Q: The target is a response regulator receiver domain-containing protein from the Rhizobium/Agrobacterium group, and the binder is a nanobody.

Target sequence: MKRPTILLLEDQPLVSWDVEEMLRDAGLGEAVMMASCRDAEAWLVDRSPDAAVLDIFLRDGECVEIAETLVRRNIPFVVHSAHSEPSDAHAVFLHGQWISKPADPTELLHAIRLCLLQAHCA

Starting nanobody: QVQLQESGGGLVQAGGSLRLSCAASEHIFDIWAMGWFRQAPGKEREFVAAIDWDDGSTYYADSVKGRFTISRDNAKRTQYLQMSSLKPEDTAVYYCAAKILERDGDTGILKRYWGQGTQVTVSS

Co-folded model of the target and the binder:
């Protein structure tokens, strides 16, 4: 069976390692880790993940266009954010499942599993 | 081809100190972050400390705050963990970890690497 690809966008080292460890321990798929919107945009030109975990704010700005691309391609995603409420400028992220930082591992993994089930049924 | 070379582990009495070092291979240019994890027998690997390679920000597990200090030498591609006031509960294999930014065409992907581990044993 082909393992799912999960795109992870996170620029804080502690959070990045924490999420990667959660995915590894759960055996959910292969993580592709990125710390910038620009790198994620380049990767998405000719590749699609099965699911994504996004922080809204990366060091090179807000990843609105990444989320718009995922929505356009019907790729489900989790928003893993320190922010408690989205603003109007971030409305595209409402298409994802919101999990506050720091994540309860059970809640985060459940959200990712739901994304992967959704991708499978599409 | 990323290699992480750890040193500084050993046996020490409770209350003592040790300093761990970990150097990345000479050809590595884009270290994103480095850190330490540890694993005691029969337990899951746990985070100890990390350092952001760009701005030097440091992060610690609650269990080691105030006792351990992580630092870096960018020119030597080396991180250091100064461990003080050691307790028997600190006994574990300590693993160097690094996240390296690697290019695949125009895309930078963060790749995680582990060292071989170094044993730290704190006797009472």
């Amino acid at each position: 069976m082909k393992r799912p690809t999960i795109l992870l966008l996170e620029d804080q080292p502690l959070v990045s390692w924490d999420v990667e460890e959660m995915l590894r321990d759960a055996g959910l798929g292969e993580a592709v880790m990125m710390a910038s919107c620009r790198d994620a945009e380049a990767w998405l030109v000719d590749r699609s993940p099965d699911a994504a975990v996004l922080d809204i704010f990366l060091r090179d700005g807000e990843c609105v266009e990444i989320a718009e691309t995922l929505v356009r391609r019907n790729i489900p995603f989790v928003v893993h954010s320190a922010h408690s409420e989205p603003s109007d400028a971030h409305a595209v992220f409402l298409h994802g499942q919101w999990i506050s930082k720091p994540a309860d591992p059970t809640e985060l993994l459940h959200a990712i599993r739901l994304c992967l089930l959704q991708a499978h049924c599409a | 081809q990323v290699q992480l070379q750890e040193s500084g582990g050993g046996l020490v009495q409770a209350g003592g100190s040790l300093r761990l070092s970990c150097a990345a291979s000479e050809h590595i240019f884009d270290i994103w972050a480095m850190g330490w994890f540890r694993q005691a027998p029969g337990k899951e690997r746990e985070f100890v400390a990390a350092i952001d390679w760009d701005d030097g920000s440091t992060y610690y597990a609650d269990s080691v705050k105030g006792r351990f200090t992580i630092s870096r030498d960018n020119a030597k591609r080396t991180q250091y963990l100064q461990m003080s006031s050691l307790k028997p509960e600190d006994t574990a294999v300590y693993y160097c970890a690094a996240k390296i930014l690697e290019r695949d065409g125009d895309t930078g992907i963060l790749k995680r690497y582990w060292g071989q581990g170094t044993q730290v044993t704190v006797s009472s």

How does this design sit?

A: All structures and binding outcomes here are computed, and none is measured. Numbering runs sequentially along each chain, without an antibody scheme. The nanobody's Ala33, Phe37, Ala50, Ala97 and Lys99 gather around target Trp17. Its CDR3 reaches target Asp39, Trp43 and Arg47, and binder Leu110 forms a backbone hydrogen bond with the strand at target Met33.

Q: What does p.Gly108Arg do in CDR3?

A: It is computed to be strongly favorable and becomes the reference, the design that later steps build on and are compared with. Glycine offered target Asp39 a backbone hydrogen bond; arginine lies against it and forms a salt bridge, while binder Arg103 gives up its own. Position 108 is probably the better place from which to pair with that carboxylate.

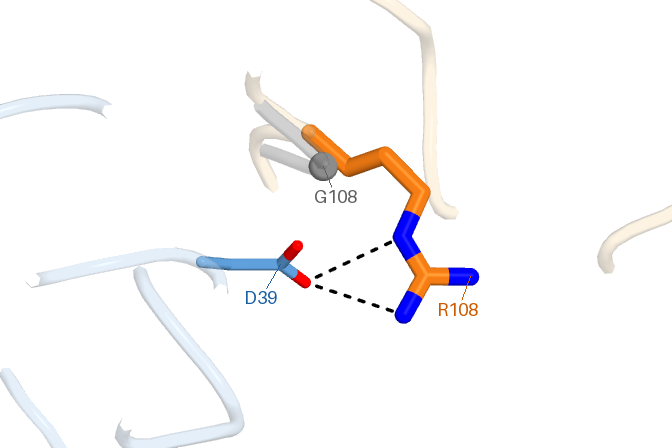
The p.Gly108Arg replacement beside target Asp39, with the old residue gray, the new orange and the target blue. The close-ups each come from a single predicted structure, whose polar contacts are dashed; the text follows the consensus of the predictions, so the two can differ.

Q: And p.Trp32Tyr/p.Asp52His, in CDR1 and CDR2?

A: This pair is computed to be unfavorable and is dropped. Binder Trp32 covered target Asp11, Pro13, Ser16 and Ala35, whereas the smaller tyrosine reaches only Ala35. Histidine hydrogen-bonds to target Arg59 in place of aspartate's salt bridge, and binder Ala33 and Ala50 lose touch with target Trp17. Either replacement could be loosening the fit.

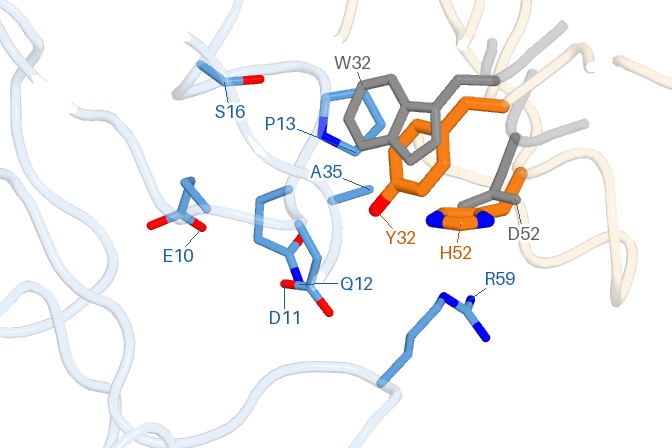
The p.Trp32Tyr/p.Asp52His replacements with target Asp11, Pro13, Ser16, Ala35 and Arg59.

Q: What about p.Thr107Val/p.Arg108Gly?

A: The step is computed to be strongly unfavorable, so the reference stays. Valine still rests against target Ala42 and Trp43 but lacks threonine's hydrogen bond to the target Asp39 backbone. Glycine surrenders the salt bridge to Asp39, which binder Arg103 resumes. Given the first step, losing Arg108 is the likelier cause.

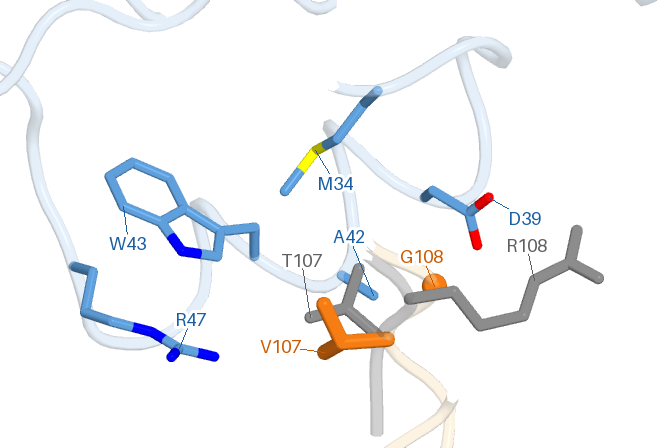
The p.Thr107Val/p.Arg108Gly replacements near target Asp39, Ala42 and Trp43.

Q: How does p.Thr107Ser/p.Arg112Asp fare?

A: It is computed to be favorable, and both replacements enter the reference. Serine preserves threonine's contacts with target Asp39, Ala42 and Trp43. Binder Arg112 had a salt bridge to target Glu21 but sat near the like-charged target Arg24; aspartate has neither, and instead sits near another like charge, target Glu20. These contacts do not readily explain the gain.

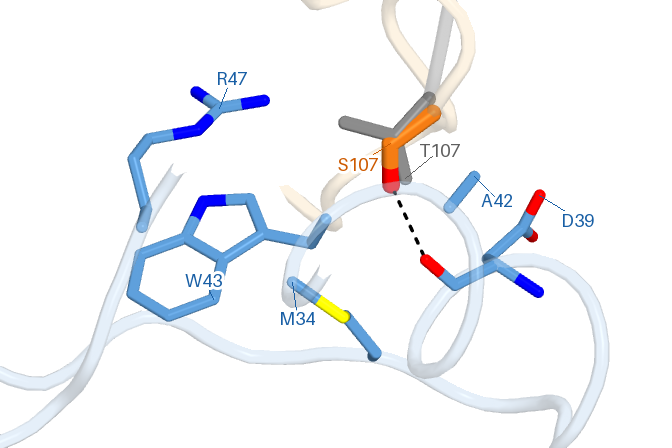
The p.Thr107Ser replacement near target Asp39, Ala42 and Trp43.

Q: What happens with p.Ala98Ser?

A: It is computed to be neutral and is not kept. Like alanine, serine at this CDR3 position only grazes target Trp17, and its hydroxyl finds no partner on the target.

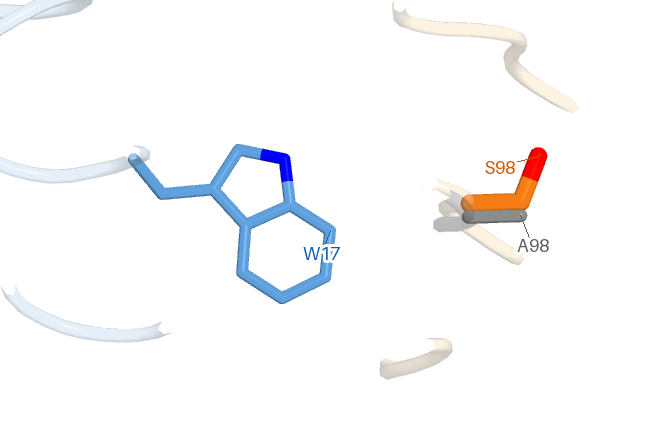
The p.Ala98Ser replacement beside target Trp17.

Q: And p.Ala98Met?

A: Predicted binding is essentially unchanged, and Ala98 stays. The longer, hydrophobic methionine also just brushes target Trp17. Binder Asp112 picks up a hydrogen bond to that tryptophan, without evident benefit.

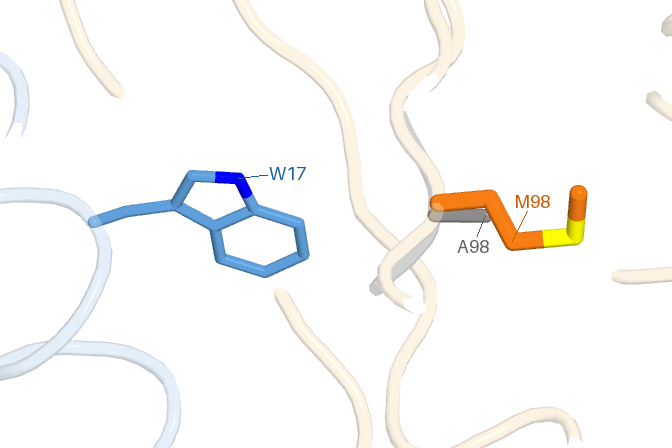
The p.Ala98Met replacement beside target Trp17.

Q: What comes of p.Ala33Tyr/p.Ala50Glu/p.Ala97Ile, across all three CDRs?

A: The combination is computed to be strongly unfavorable and is discarded. Tyrosine keeps alanine's contact with target Pro13 and adds a hydrogen bond to target Arg59. Glutamate meets Pro13 instead of target Trp17, while isoleucine remains against Trp17. Binder Trp32 and Lys99 lose packing with target Ser16. Larger side chains may crowd a surface that alanines accommodate, though no single replacement can be blamed.

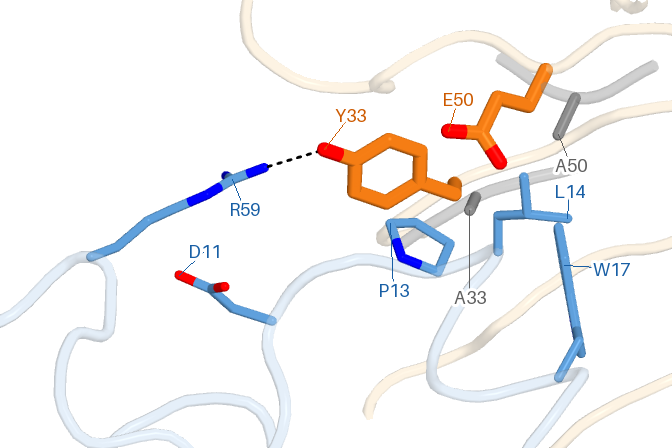
The p.Ala33Tyr/p.Ala50Glu replacements with target Pro13, Trp17 and Arg59.

Q: How about p.Lys99Arg/p.Arg108His/p.Asp112Asn?

A: Together they are computed to be unfavorable, and none is retained. Arg99 keeps lysine's hydrogen bond to target Ser16, contact with Trp17 and salt bridge to Glu20. Asn112 removes the like charge near Glu20 and hydrogen-bonds to Trp17. His108 hydrogen-bonds to target Asp39 without arginine's salt bridge, a plausible but unisolated source of the loss.

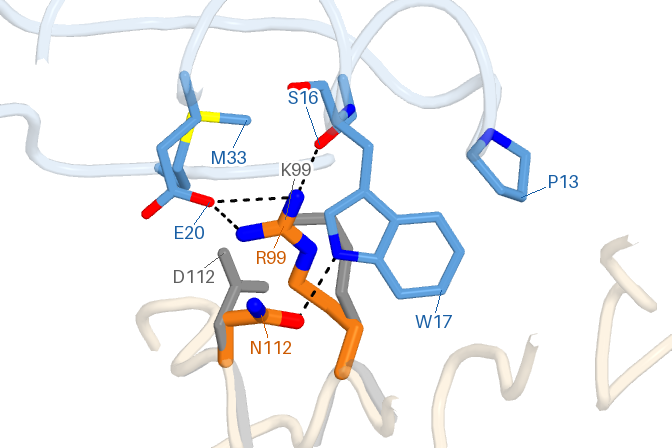
The p.Lys99Arg/p.Asp112Asn replacements with target Ser16, Trp17 and Glu20.

Q: What does p.Asp52Tyr/p.Ser107Glu do?

A: It is computed to be strongly unfavorable, leaving the reference as it was. Tyrosine leans on target Pro13 and Arg59 but cannot replace aspartate's charge pairing with Arg59. Glutamate gains a salt bridge to target Arg47, yet loses serine's hydrogen bond and brings a negative charge against target Asp39. Binder Lys99 also loses its salt bridge to target Glu20. Both replacements may contribute.

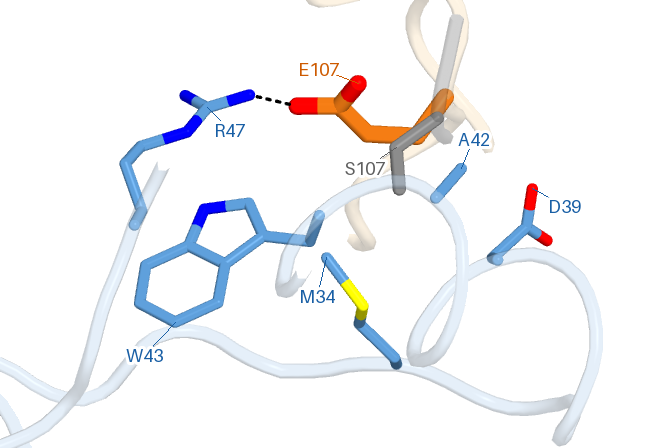
The p.Ser107Glu replacement among target Asp39, Ala42, Trp43 and Arg47.

Q: And p.Ala98Ser/p.Asp104Phe/p.Asp112Asn?

A: This step is computed to be neutral and is not adopted. Ser98 again skims target Trp17. Phe104 exchanges a salt bridge to target Arg47 for packing against Trp43 and Arg47, and Asn112 replaces the like-charge contact at target Glu20 with hydrogen bonds to Glu20 and Trp17. Either these positions are tolerant or the effects cancel.

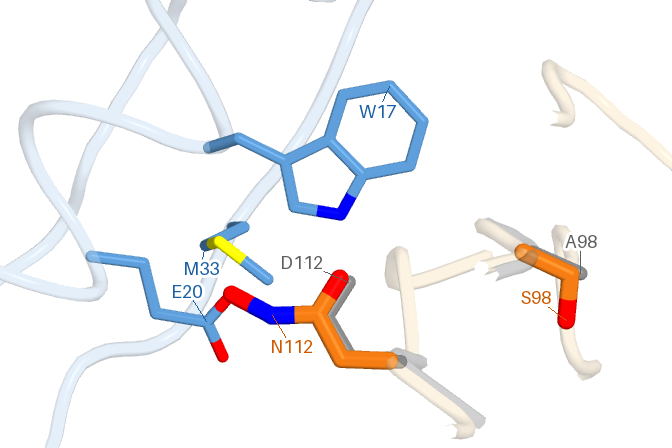
The p.Ala98Ser/p.Asp112Asn replacements near target Trp17 and Glu20.

Q: What about p.Ala98Val?

A: The computed effect is negligible, so alanine remains. Branched valine makes the same glancing contact with target Trp17, suggesting that binder position 98 contributes little to the interface.

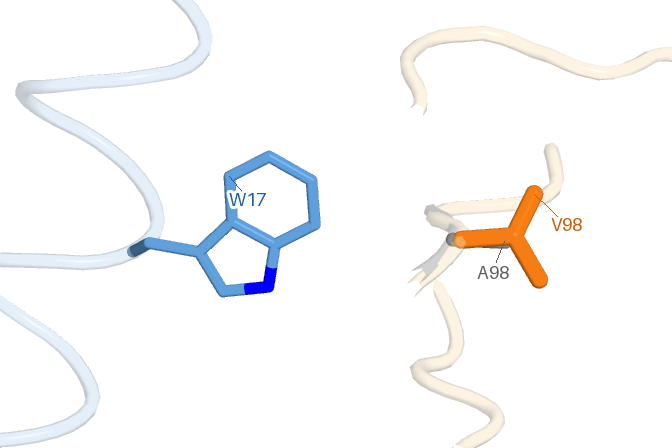
The p.Ala98Val replacement beside target Trp17.

Q: How does p.Asp52Ile/p.Lys99Trp/p.Arg108Gly turn out?

A: It is computed to be strongly unfavorable and is rejected. The complex has no reliable predicted arrangement, so new contacts cannot be described. The replacements remove the charges that paired with target Arg59, Glu20 and Asp39, respectively, and losing them together probably leaves the nanobody poorly anchored.

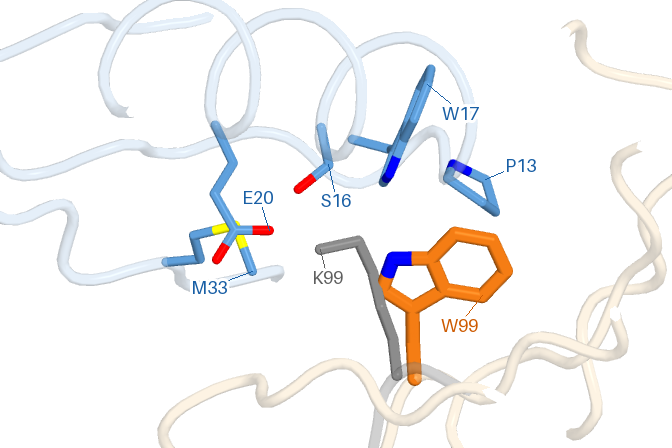
The p.Lys99Trp replacement with target Ser16, Trp17 and Glu20.

Q: And p.Asp104Lys/p.Ile109Tyr/p.Asp112Ile?

A: This set is computed to be strongly unfavorable and is left behind. Lys104 turns a salt bridge with target Arg47 into a meeting of positive charges. Tyr109 touches target Met34 as isoleucine did. Ile112 puts a hydrophobic side chain against target Glu20 and Met33, and binder Lys99 loses its salt bridge to Glu20. Repulsion at Arg47 and the disturbance at Glu20 are both plausible causes.

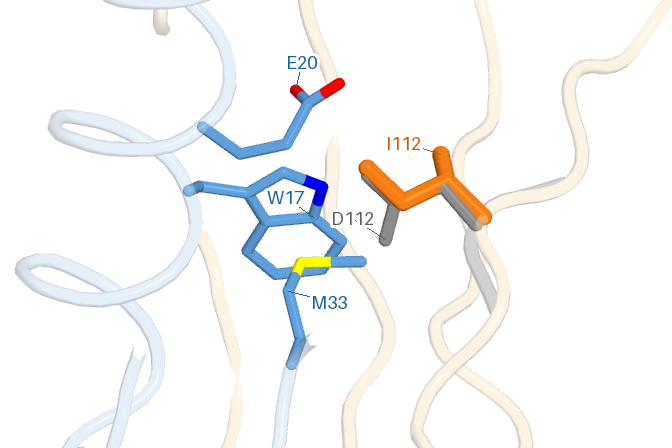
The p.Asp112Ile replacement near target Trp17, Glu20 and Met33.

Q: What does p.Ser107Pro do?

A: It is computed to be neutral, and serine stays. Proline gives up the hydrogen bond to the target Asp39 backbone but nestles against Asp39, Ala42 and Trp43. Binder Asp104 and Arg108 gain backbone hydrogen bonds to target Arg47 and Asp39, respectively. Serine's bond therefore seems replaceable.

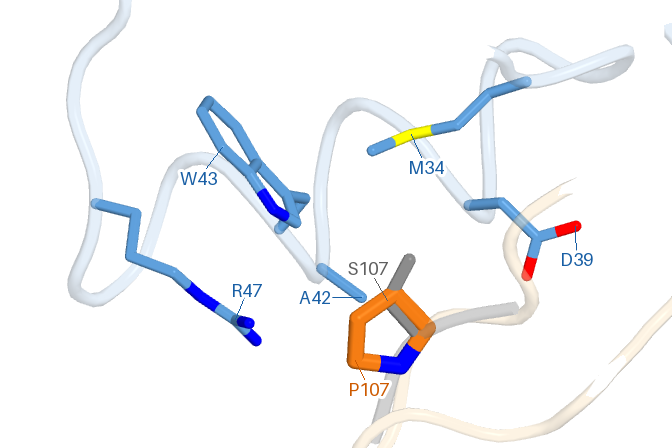
The p.Ser107Pro replacement near target Asp39, Ala42 and Trp43.

Q: What about p.Asp52Glu/p.Ile100Val/p.Ile109Arg?

A: The step is computed to be favorable and becomes the reference. Glu52 keeps the salt bridge to target Arg59 and also touches target Pro13. Neither residue at binder position 100 contacts the target consistently. Where Ile109 lay against target Met34, arginine forms a salt bridge with target Glu30, hydrogen-bonds to the Ala31 backbone and runs along Val32. Its long, charged side chain seems suited to that strand, though its share of the gain is not isolated.

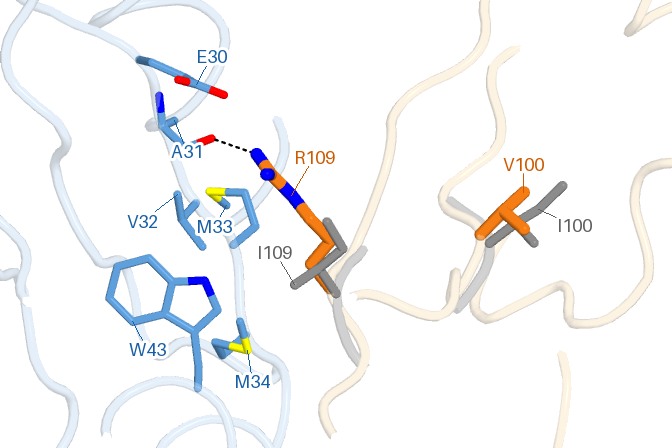
The p.Ile100Val/p.Ile109Arg replacements with target Glu30, Ala31, Val32 and Met34.

Q: Which design is best overall?

A: The one carrying p.Asp52Glu/p.Ile100Val/p.Thr107Ser/p.Gly108Arg/p.Ile109Arg/p.Arg112Asp. It is computed to be far more favorable than the start, with a confidently predicted interface.

Final nanobody: QVQLQESGGGLVQAGGSLRLSCAASEHIFDIWAMGWFRQAPGKEREFVAAIEWDDGSTYYADSVKGRFTISRDNAKRTQYLQMSSLKPEDTAVYYCAAKVLERDGDSRRLKDYWGQGTQVTVSS

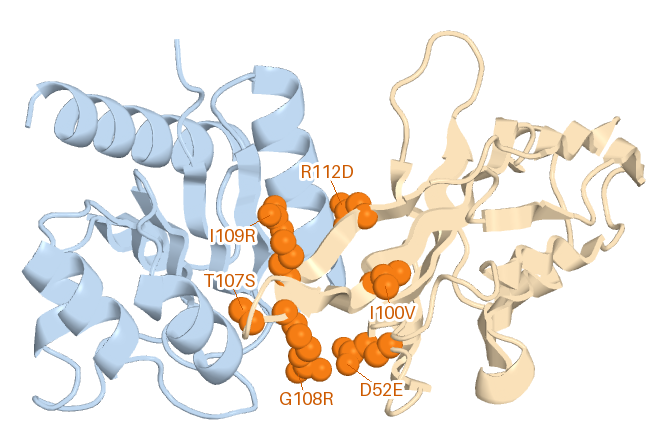
The whole final complex, with the target pale blue, the binder pale orange and side chains that differ from the start as orange spheres.

Q: What does this target want from a binder?

A: The predictions favor a close fit around target Pro13 and Trp17, with well-placed charges nearby. The clearest preference is arginine at binder position 108, facing target Asp39. With less certainty, since these changed only in combination, they favor an acidic residue at binder 52 for target Arg59, arginine at 109 for target Glu30, and lysine at 99 beside target Ser16, Trp17 and Glu20.

The best design also keeps binder Trp32 as a broad cover, small alanines at 33, 50 and 97, and the backbone pairing of Leu110 with target Met33. Binder position 107 accepts compact serine or proline against target Ala42 and Trp43, and 98 tolerates every residue tried.

The predictions argue against removing the charges at binder 52 or 108, enlarging the three alanines together, or placing like charges at 104 and 107 beside target Arg47 and Asp39, although these warnings rest largely on combined replacements. Charge matching is only a guide, since binder Asp112 remains beside target Glu20 in the best design.